Biochemist: The target is a two-component system response regulator from Methylococcaceae. How does a nanobody cover a site that mixes hydrophobic side chains, exposed backbone and charges of both signs?

The target sequence: MSTRVLIVQDNPQNRYLLEFMLHSVGLTTLSASNGQLGLEVALSEQPDLILMDIQMPAMDGYETTRLLKQDPKTRDIPVIGVSSYAMASSRKQALEAGMVAYIEKPLIPETFLSQLEPFLP

The starting binder: EVQLVESGGGLVQPGGSLRLSCAASGRTSGIQVMAWFRQAPGQEREFVAGIGRSGRTTLYADSVRGRFTNSRDNSKNTLYLQMNSLRAEDTAVYYCAAVRLFDLAGMTQSDFYSYWGQGTLVTVSS

A model of the two together, with the target as the first chain:
């Protein structure tokens, strides 16, 4: 019934902020603190949408997305990149990884939800 | 893999109207943004109007706001640009562009787009 959003984010305060904003509009959230857990949760829980932080230690958001898109069980889940710094090269990497959208930090509640809305049912 | 074909250009008097079309074919699923750019002789290609897949997000260059309307018919895979109150400075080749990534900041940047049409000439002259 409610859209289920997986948040893949290594910073606990950023995860909490995203959860708060998404809950405020009636969305359900799942969380993973790193890319590897993100892959596992995406597979087991089959979310409707993934918010993928780009800068994470060990396995960044681009590599995590690439792996999601290689697996037929997860490749159709839309992935939205969230980044502290958006340059032309970052958008090109998001495209090449298979992301459908790119959101620049800082997250502003009014514009954040409008940037997600094209991808919600 | 994606082909874009513009049509509807031509000669029109100042104050007149034209409607441009851009037909998309090939692997069109997953295109998140479509846009119009234009290029006048000796000028860089400049953003005119952009629209997201849902049609709910639209962006216009200041020079055309209130005169041009961008719209998208996903059932026909076609992008439209309704140009009203045309001026001599609107004379340019108009290009359709598309990309598989949604980014509001990127929408106005020509290097954001992966697919381009051949262009259609619009001449505004008495």
């Amino acid at each position: 019934m409610s859209t289920r959003v997986l948040i893949v984010q290594d910073n606990p305060q950023n995860r909490y902020l995203l959860e708060f904003m998404l809950h405020s509009v009636g969305l359900t959230t799942l969380s993973a603190s790193n890319g590897q857990l993100g892959l596992e949760v995406a597979l087991s829980e089959q979310p409707d949408l993934i918010l993928m932080d780009i800068q994470m230690p060990a396995m960044d958001g681009y590599e995590t997305t690439r792996l999601l898109k290689q697996d037929p069980k997860t490749r159709d889940i839309p992935v939205i990149g969230v980044s502290s710094y958006a340059m032309a090269s970052s958008r090109k990497q998001a495209l090449e990884a298979g992301m459908v959208a790119y959101i620049e930090k800082p997250l502003i509640p009014e514009t954040f939800l409008s940037q997600l809305e094209p991808f919600l049912p | 893999e994606v082909q874009l074909v513009e049509s509807g250009g031509g000669l029109v008097q100042p104050g007149g109207s034209l409607r441009l079309s851009c037909a998309a074919s090939g692997r069109t699923s997953g295109i998140q943004v479509m846009a119009w750019f234009r290029q006048a002789p000796g000028q860089e290609r400049e953003f005119v109007a952009g629209i997201g897949r849902s049609g709910r997000t639209t962006l216009y260059a200041d020079s055309v706001r209130g005169r041009f309307t961008n719209s998208r018919d996903n059932s026909k895979n076609t992008l439209y640009l309704q140009m009203n109150s045309l001026r001599a400075e609107d004379t340019a080749v108009y290009y359709c562009a598309a990309v598989r990534l949604f980014d509001l900041a990127g929408m106005t940047q020509s290097d954001f787009y992966s697919y381009w049409g051949q262009g259609t000439l619009v001449t505004v002259s008495s």

Structural biologist: Every structure and binding outcome here is computed, not measured. Numbering is sequential along each chain, with no antibody scheme.

Biochemist: Binder Ser54 grazes target Pro118, while binder Asp103 salt-bridges target Arg91 and rests against target Tyr102. What's the likely effect of S54D with D103E?

Structural biologist: Likely a large loss in binding. No reliable pose emerges. Glutamate may be too long, or Asp54 may repel target Glu117.

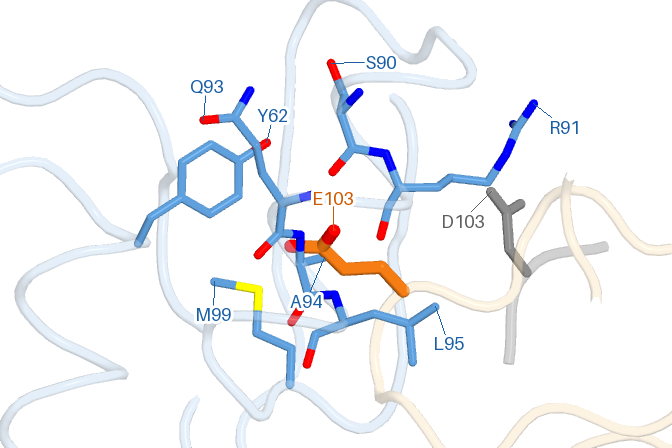
D103E overlaid on the baseline pose, old side chain gray and new orange, with target residues including Arg91 and Leu95 in blue. Here and below, any dashes link polar atoms that lie close in one sampled model; the text follows the consensus of the predictions, so the two can differ.

Biochemist: Binder Arg56 salt-bridges target Glu117, and binder Leu104 leans on target Gln115. Tell me plainly whether R56M with L104R helps or harms binding.

Structural biologist: Harms, badly, in the prediction. The binder has no convincing placement, perhaps through losing a charge pair, a hydrophobic contact, or both.

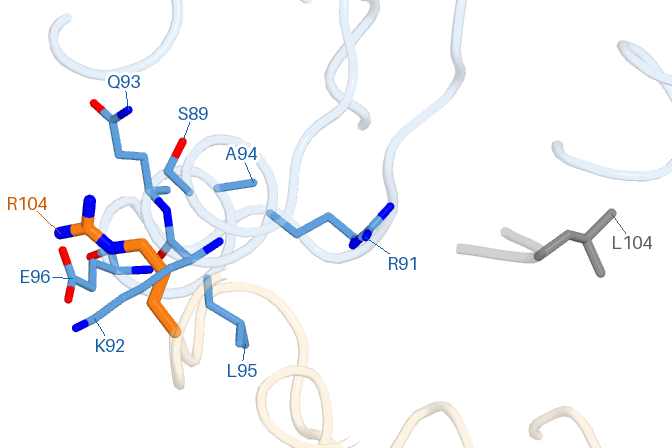
L104R overlaid on the baseline pose, with target Arg91, Lys92 and Leu95.

Biochemist: Binder Arg100 skims target Leu95, Met99 and Val100. Will the target be bound less tightly after R100I plus R56K, at Glu117's partner?

Structural biologist: Yes, predicted far less tightly, with no dependable pose. Lysine may lack arginine's reach and hydrogen bonding, though either mutation could be responsible.

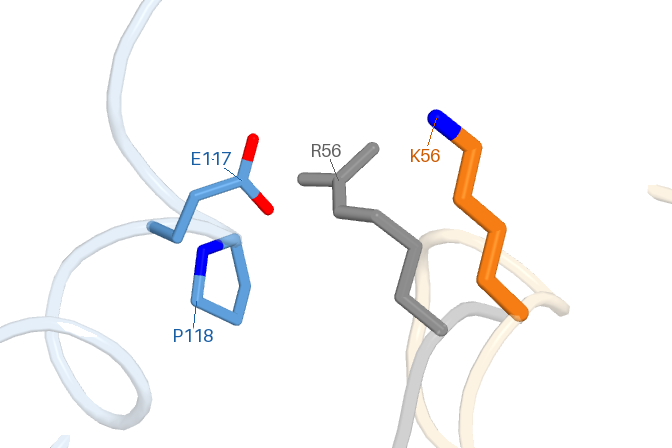
R56K overlaid on the baseline pose, with target Glu117 and Pro118.

Biochemist: Binder Leu101 nestles among target Arg91, Ala94, Leu95 and Met99 through Ala101, beside the Asp103 salt bridge. Hypothetically, would L101I with D103W make binding worse or better?

Structural biologist: Worse, as modelled. Binder Trp103 packs against target Arg91 and Tyr102 and hydrogen-bonds to target Glu104. That apparently cannot repay losing the salt bridge and the Arg91 contacts of binder residues 101 and 112.

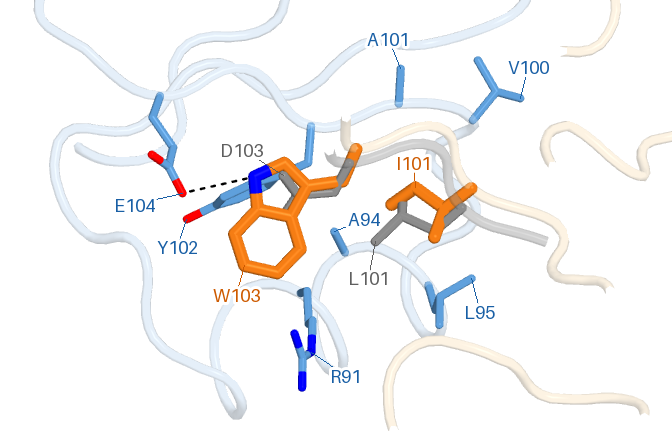
L101I and D103W with target Arg91, Leu95, Tyr102 and Glu104.

Biochemist: Binder Phe102 pairs its backbone with target Val100 and Tyr102, and packs against target Ala101 and Phe119. What's the likely effect of F102V plus S54A, beside target Pro118?

Structural biologist: Likely a large loss, leaving no trustworthy pose. Valine probably cannot fill the ring's space, although S54A may contribute.

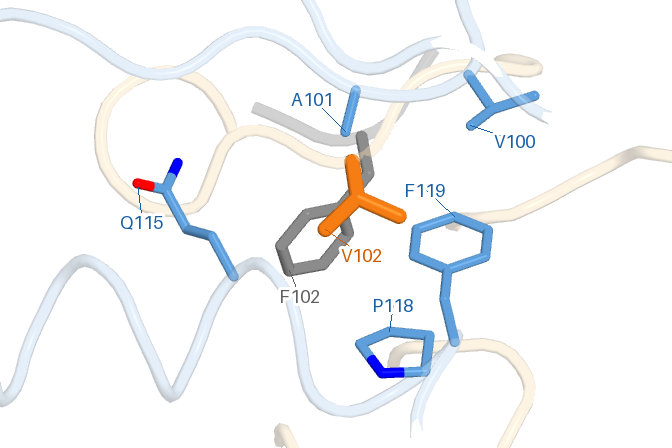
F102V with target Val100, Ala101 and Phe119.

Biochemist: Does F102Y, at that same ring, help or harm alongside R100D, at the light contact with target Leu95?

Structural biologist: It helps predicted binding, and this mutant becomes the baseline. Binder Tyr102 keeps the backbone pairing and extends its packing to target Gln115 and Pro118, while Asp100 stays peripheral. Binder Ser54 and Thr57 gain hydrogen bonds to target Glu117. Broader packing is a plausible reason, but neither mutation is isolated.

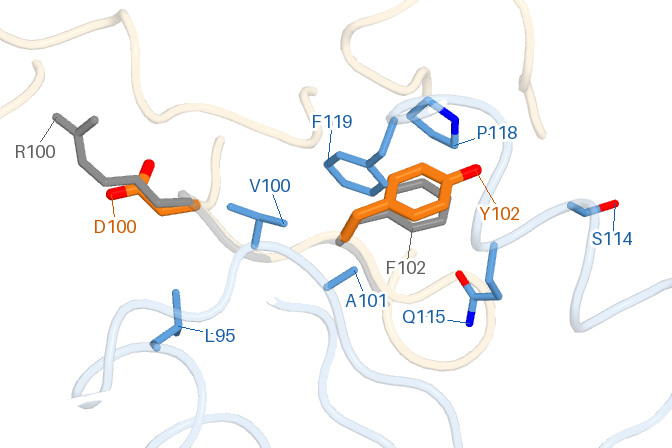
F102Y and R100D with target Leu95, Gln115, Pro118 and Phe119.

Biochemist: Binder Val99 and Ser114 both just brush target Leu95. Will the target be bound less tightly after V99G with S114N?

Structural biologist: No, about equally tightly by prediction, so the baseline stays. Gly99 makes no lasting contact, and Asn114 remains marginal. Binder Thr57 and Tyr102 gain contacts while Gln32 leaves target Phe119, changes that may cancel.

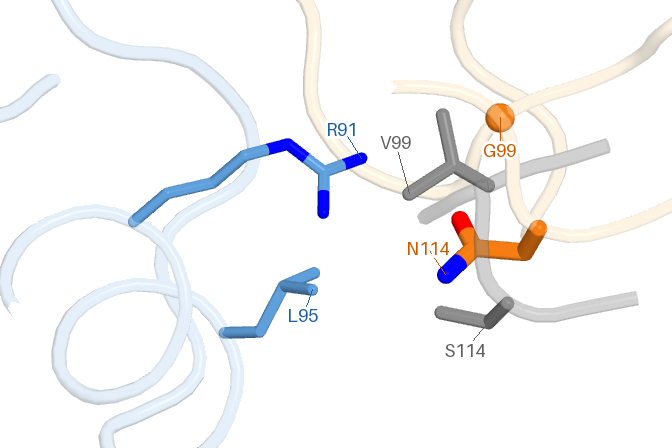
S114N and V99G with target Arg91 and Leu95.

Biochemist: R56Y with D103K replaces the partners of target Glu117 and Arg91. Hypothetically, would binding be worse or better?

Structural biologist: Far worse, the prediction says, with no credible pose. Neither salt bridge can form, and lysine probably repels Arg91.

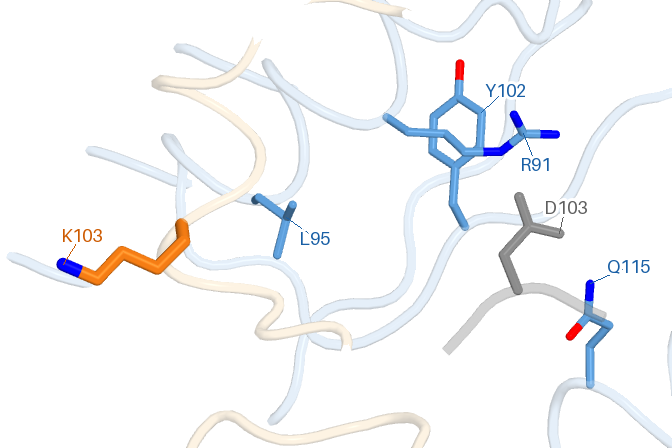
D103K overlaid on the baseline pose, with target Arg91 and Tyr102.

Biochemist: Binder Thr57 hydrogen-bonds to target Glu117, and binder Ala105 grazes target Arg91. What's the likely effect of T57N with A105G?

Structural biologist: Likely no real change, so neither is kept. Both new residues touch the target only lightly, and binder Ser54 and Arg56 also lose hydrogen bonds to Glu117. The salt bridge survives, suggesting it matters more than those bonds.

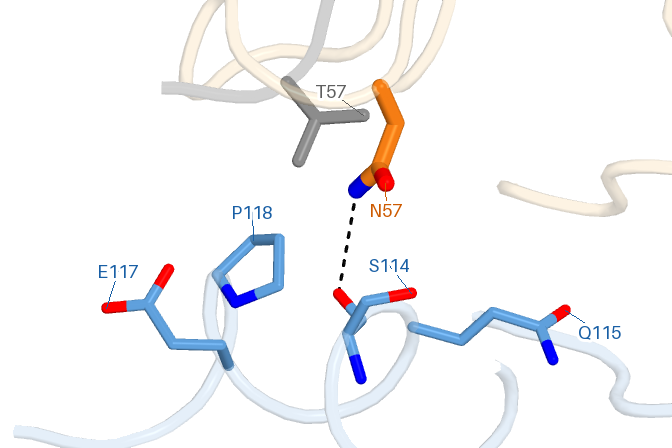
T57N with target Ser114, Gln115, Glu117 and Pro118.

Biochemist: Binder Arg56 holds target Glu117, and binder Tyr102 covers target Pro118 and Phe119. Tell me plainly whether R56Y with Y102M helps or harms.

Structural biologist: It harms predicted binding severely, and the placement becomes uncertain. Tyrosine supplies no positive charge, and flexible methionine may substitute poorly for a flat ring.

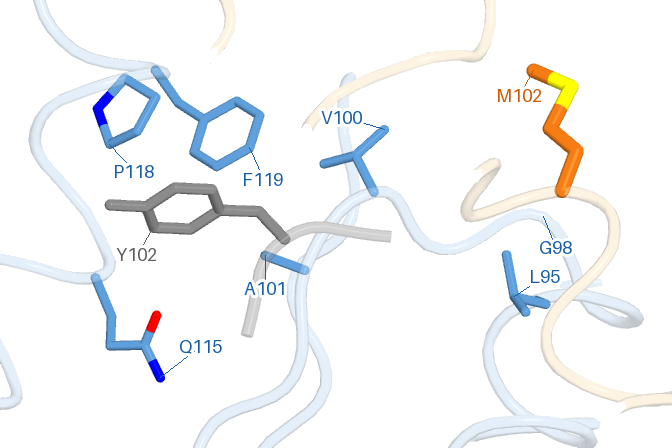
Y102M overlaid on the baseline pose, with target Ala101, Pro118 and Phe119.

Biochemist: Will the target be bound less tightly after Y102V with D103N, changing that ring and the partner of target Arg91?

Structural biologist: Yes, far less tightly, as computed, without a reliable pose. Asparagine keeps aspartate's size but not its charge, and valine offers less surface. Either could explain it.

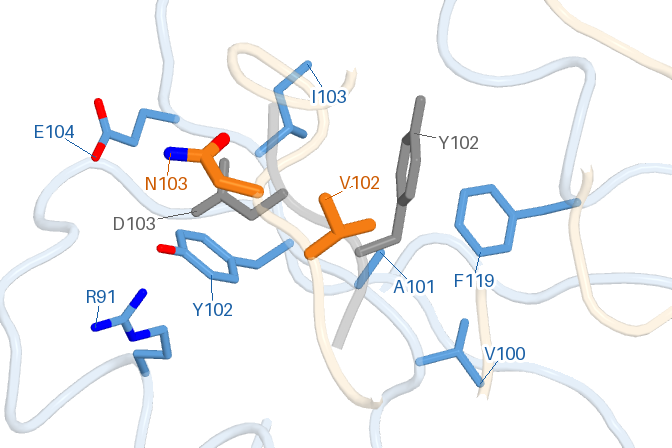
Y102V and D103N with target Arg91, Tyr102 and Phe119.

Biochemist: Binder Leu104 meets target Gln115 through packing and a backbone hydrogen bond, while binder Gln109 skims target Arg91. Would L104A with Q109I make binding worse or better?

Structural biologist: Much worse, by prediction, with no convincing complex. Alanine may surrender useful packing, or isoleucine may suit the charged surroundings poorly.

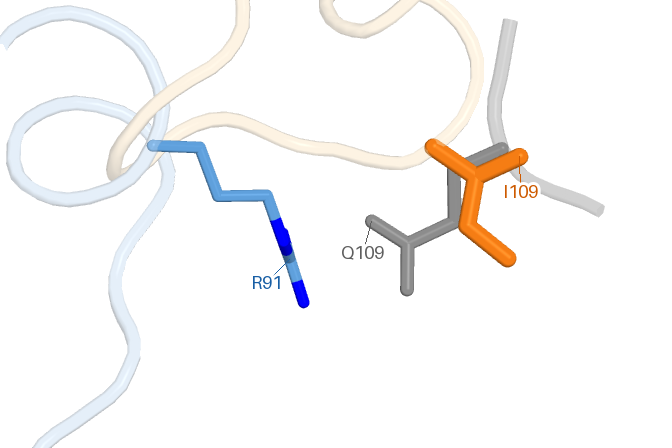
Q109I overlaid on the baseline pose, with target Arg91.

Biochemist: Binder Gly106 lightly touches target Arg91, which binder Asp103 salt-bridges. What's the likely effect of D103L with G106P?

Structural biologist: Likely a large loss, with no dependable placement. Leucine cannot pair with the charge, and proline may distort the CDR3 loop.

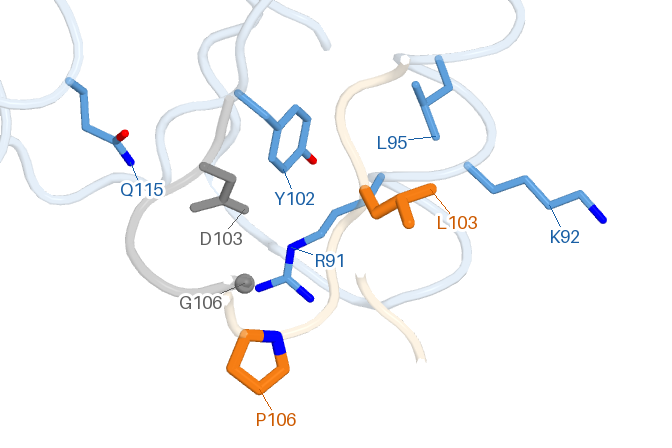
D103L and G106P overlaid on the baseline pose, with target Arg91 and Tyr102.

Biochemist: Binder Val99 and Ala105 only brush target Leu95 and Arg91, respectively. Plainly, does V99Q with A105S help or harm?

Structural biologist: Helps, as modelled, and both join the baseline. Ser105 hydrogen-bonds to target Arg91 and Glu104, while Gln99 stays marginal. Binder Gln109 also gains a bond to Arg91, and binder Tyr102 one to the backbone of target Ser114. A small hydroxyl linking opposite charges could explain the gain, though V99Q may contribute.

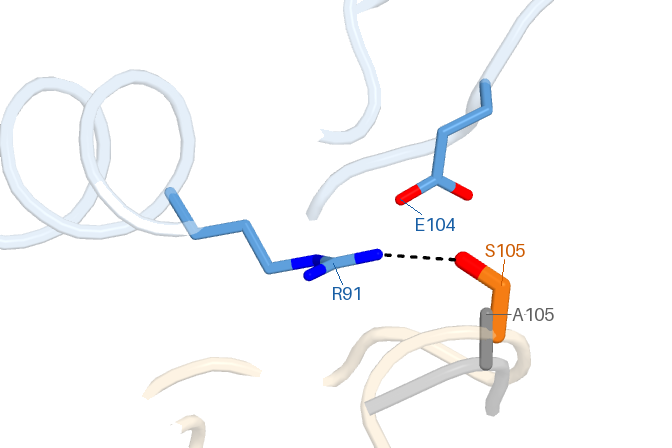
A105S with target Arg91 and Glu104.

Biochemist: Will the target be bound less tightly after S105P with Q109I, at two residues that hydrogen-bond to its Arg91?

Structural biologist: Yes, predicted far less tightly. The binder moves to another patch, with Pro105 against target Tyr16, Leu17 and Phe20, and Ile109 against target Phe20, Met21, Ser24 and Pro109. Neither side chain can hydrogen-bond, which probably undermines the original pose.

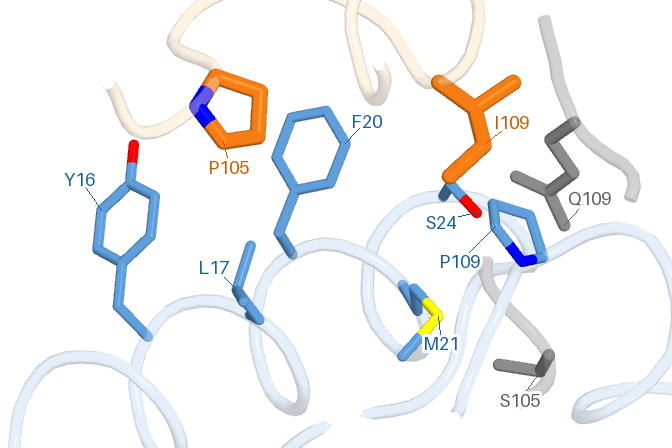
S105P and Q109I, with the baseline superimposed, beside target Tyr16, Phe20 and Met21.

Biochemist: Binder Gly106 grazes target Arg91, and binder Ser114 now has no stable contact. Hypothetically, would G106D with S114N make binding worse or better?

Structural biologist: Far worse, in the prediction. Asp106 salt-bridges Arg91 but sits near negatively charged target Glu104, and binder Asp103 and Ser105 lose their bonds to Arg91. Asn114 merely brushes target Leu95. The added acid seems to displace an existing network.

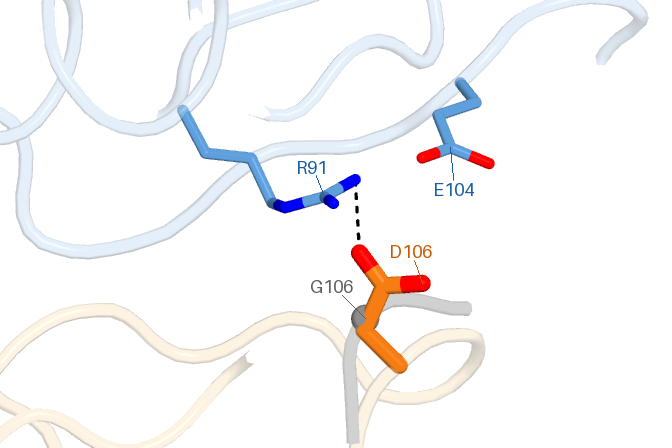
G106D with target Arg91 and Glu104.

Biochemist: Which design comes out best overall?

Structural biologist: The one carrying V99Q, R100D, F102Y and A105S. Its predicted binding is far better than the starting binder's, with moderate confidence in the interface.

Its sequence: EVQLVESGGGLVQPGGSLRLSCAASGRTSGIQVMAWFRQAPGQEREFVAGIGRSGRTTLYADSVRGRFTNSRDNSKNTLYLQMNSLRAEDTAVYYCAAQDLYDLSGMTQSDFYSYWGQGTLVTVSS

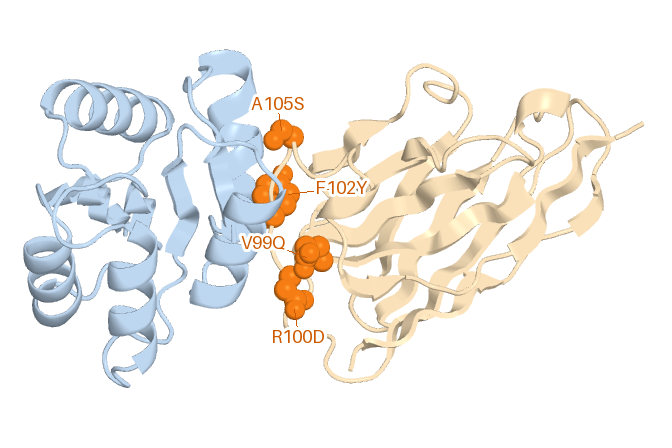
The whole final complex, target pale blue and binder pale orange, with side chains that differ from the start as orange spheres.

Biochemist: So what does this target want from a binder?

Structural biologist: The predictions favor a hydrophobic CDR3 center: Leu101 against target Ala94 and Met99, Leu104 against target Gln115, and an aromatic residue at 102, tyrosine in the best design, pairing with the target's strand and covering its Phe119. On one flank, binder Arg56 meets target Glu117. On the other, binder Asp103 meets target Arg91, supported by neutral, polar Ser105 and Gln109. Binder positions 57, 99 and 100 appear more tolerant.

Because the mutations come in pairs, these individual roles remain inferences. Still, the predictions argue against replacing either salt-bridging residue, removing the ring, putting proline at binder position 105 or 106, or crowding another acid beside target Glu104.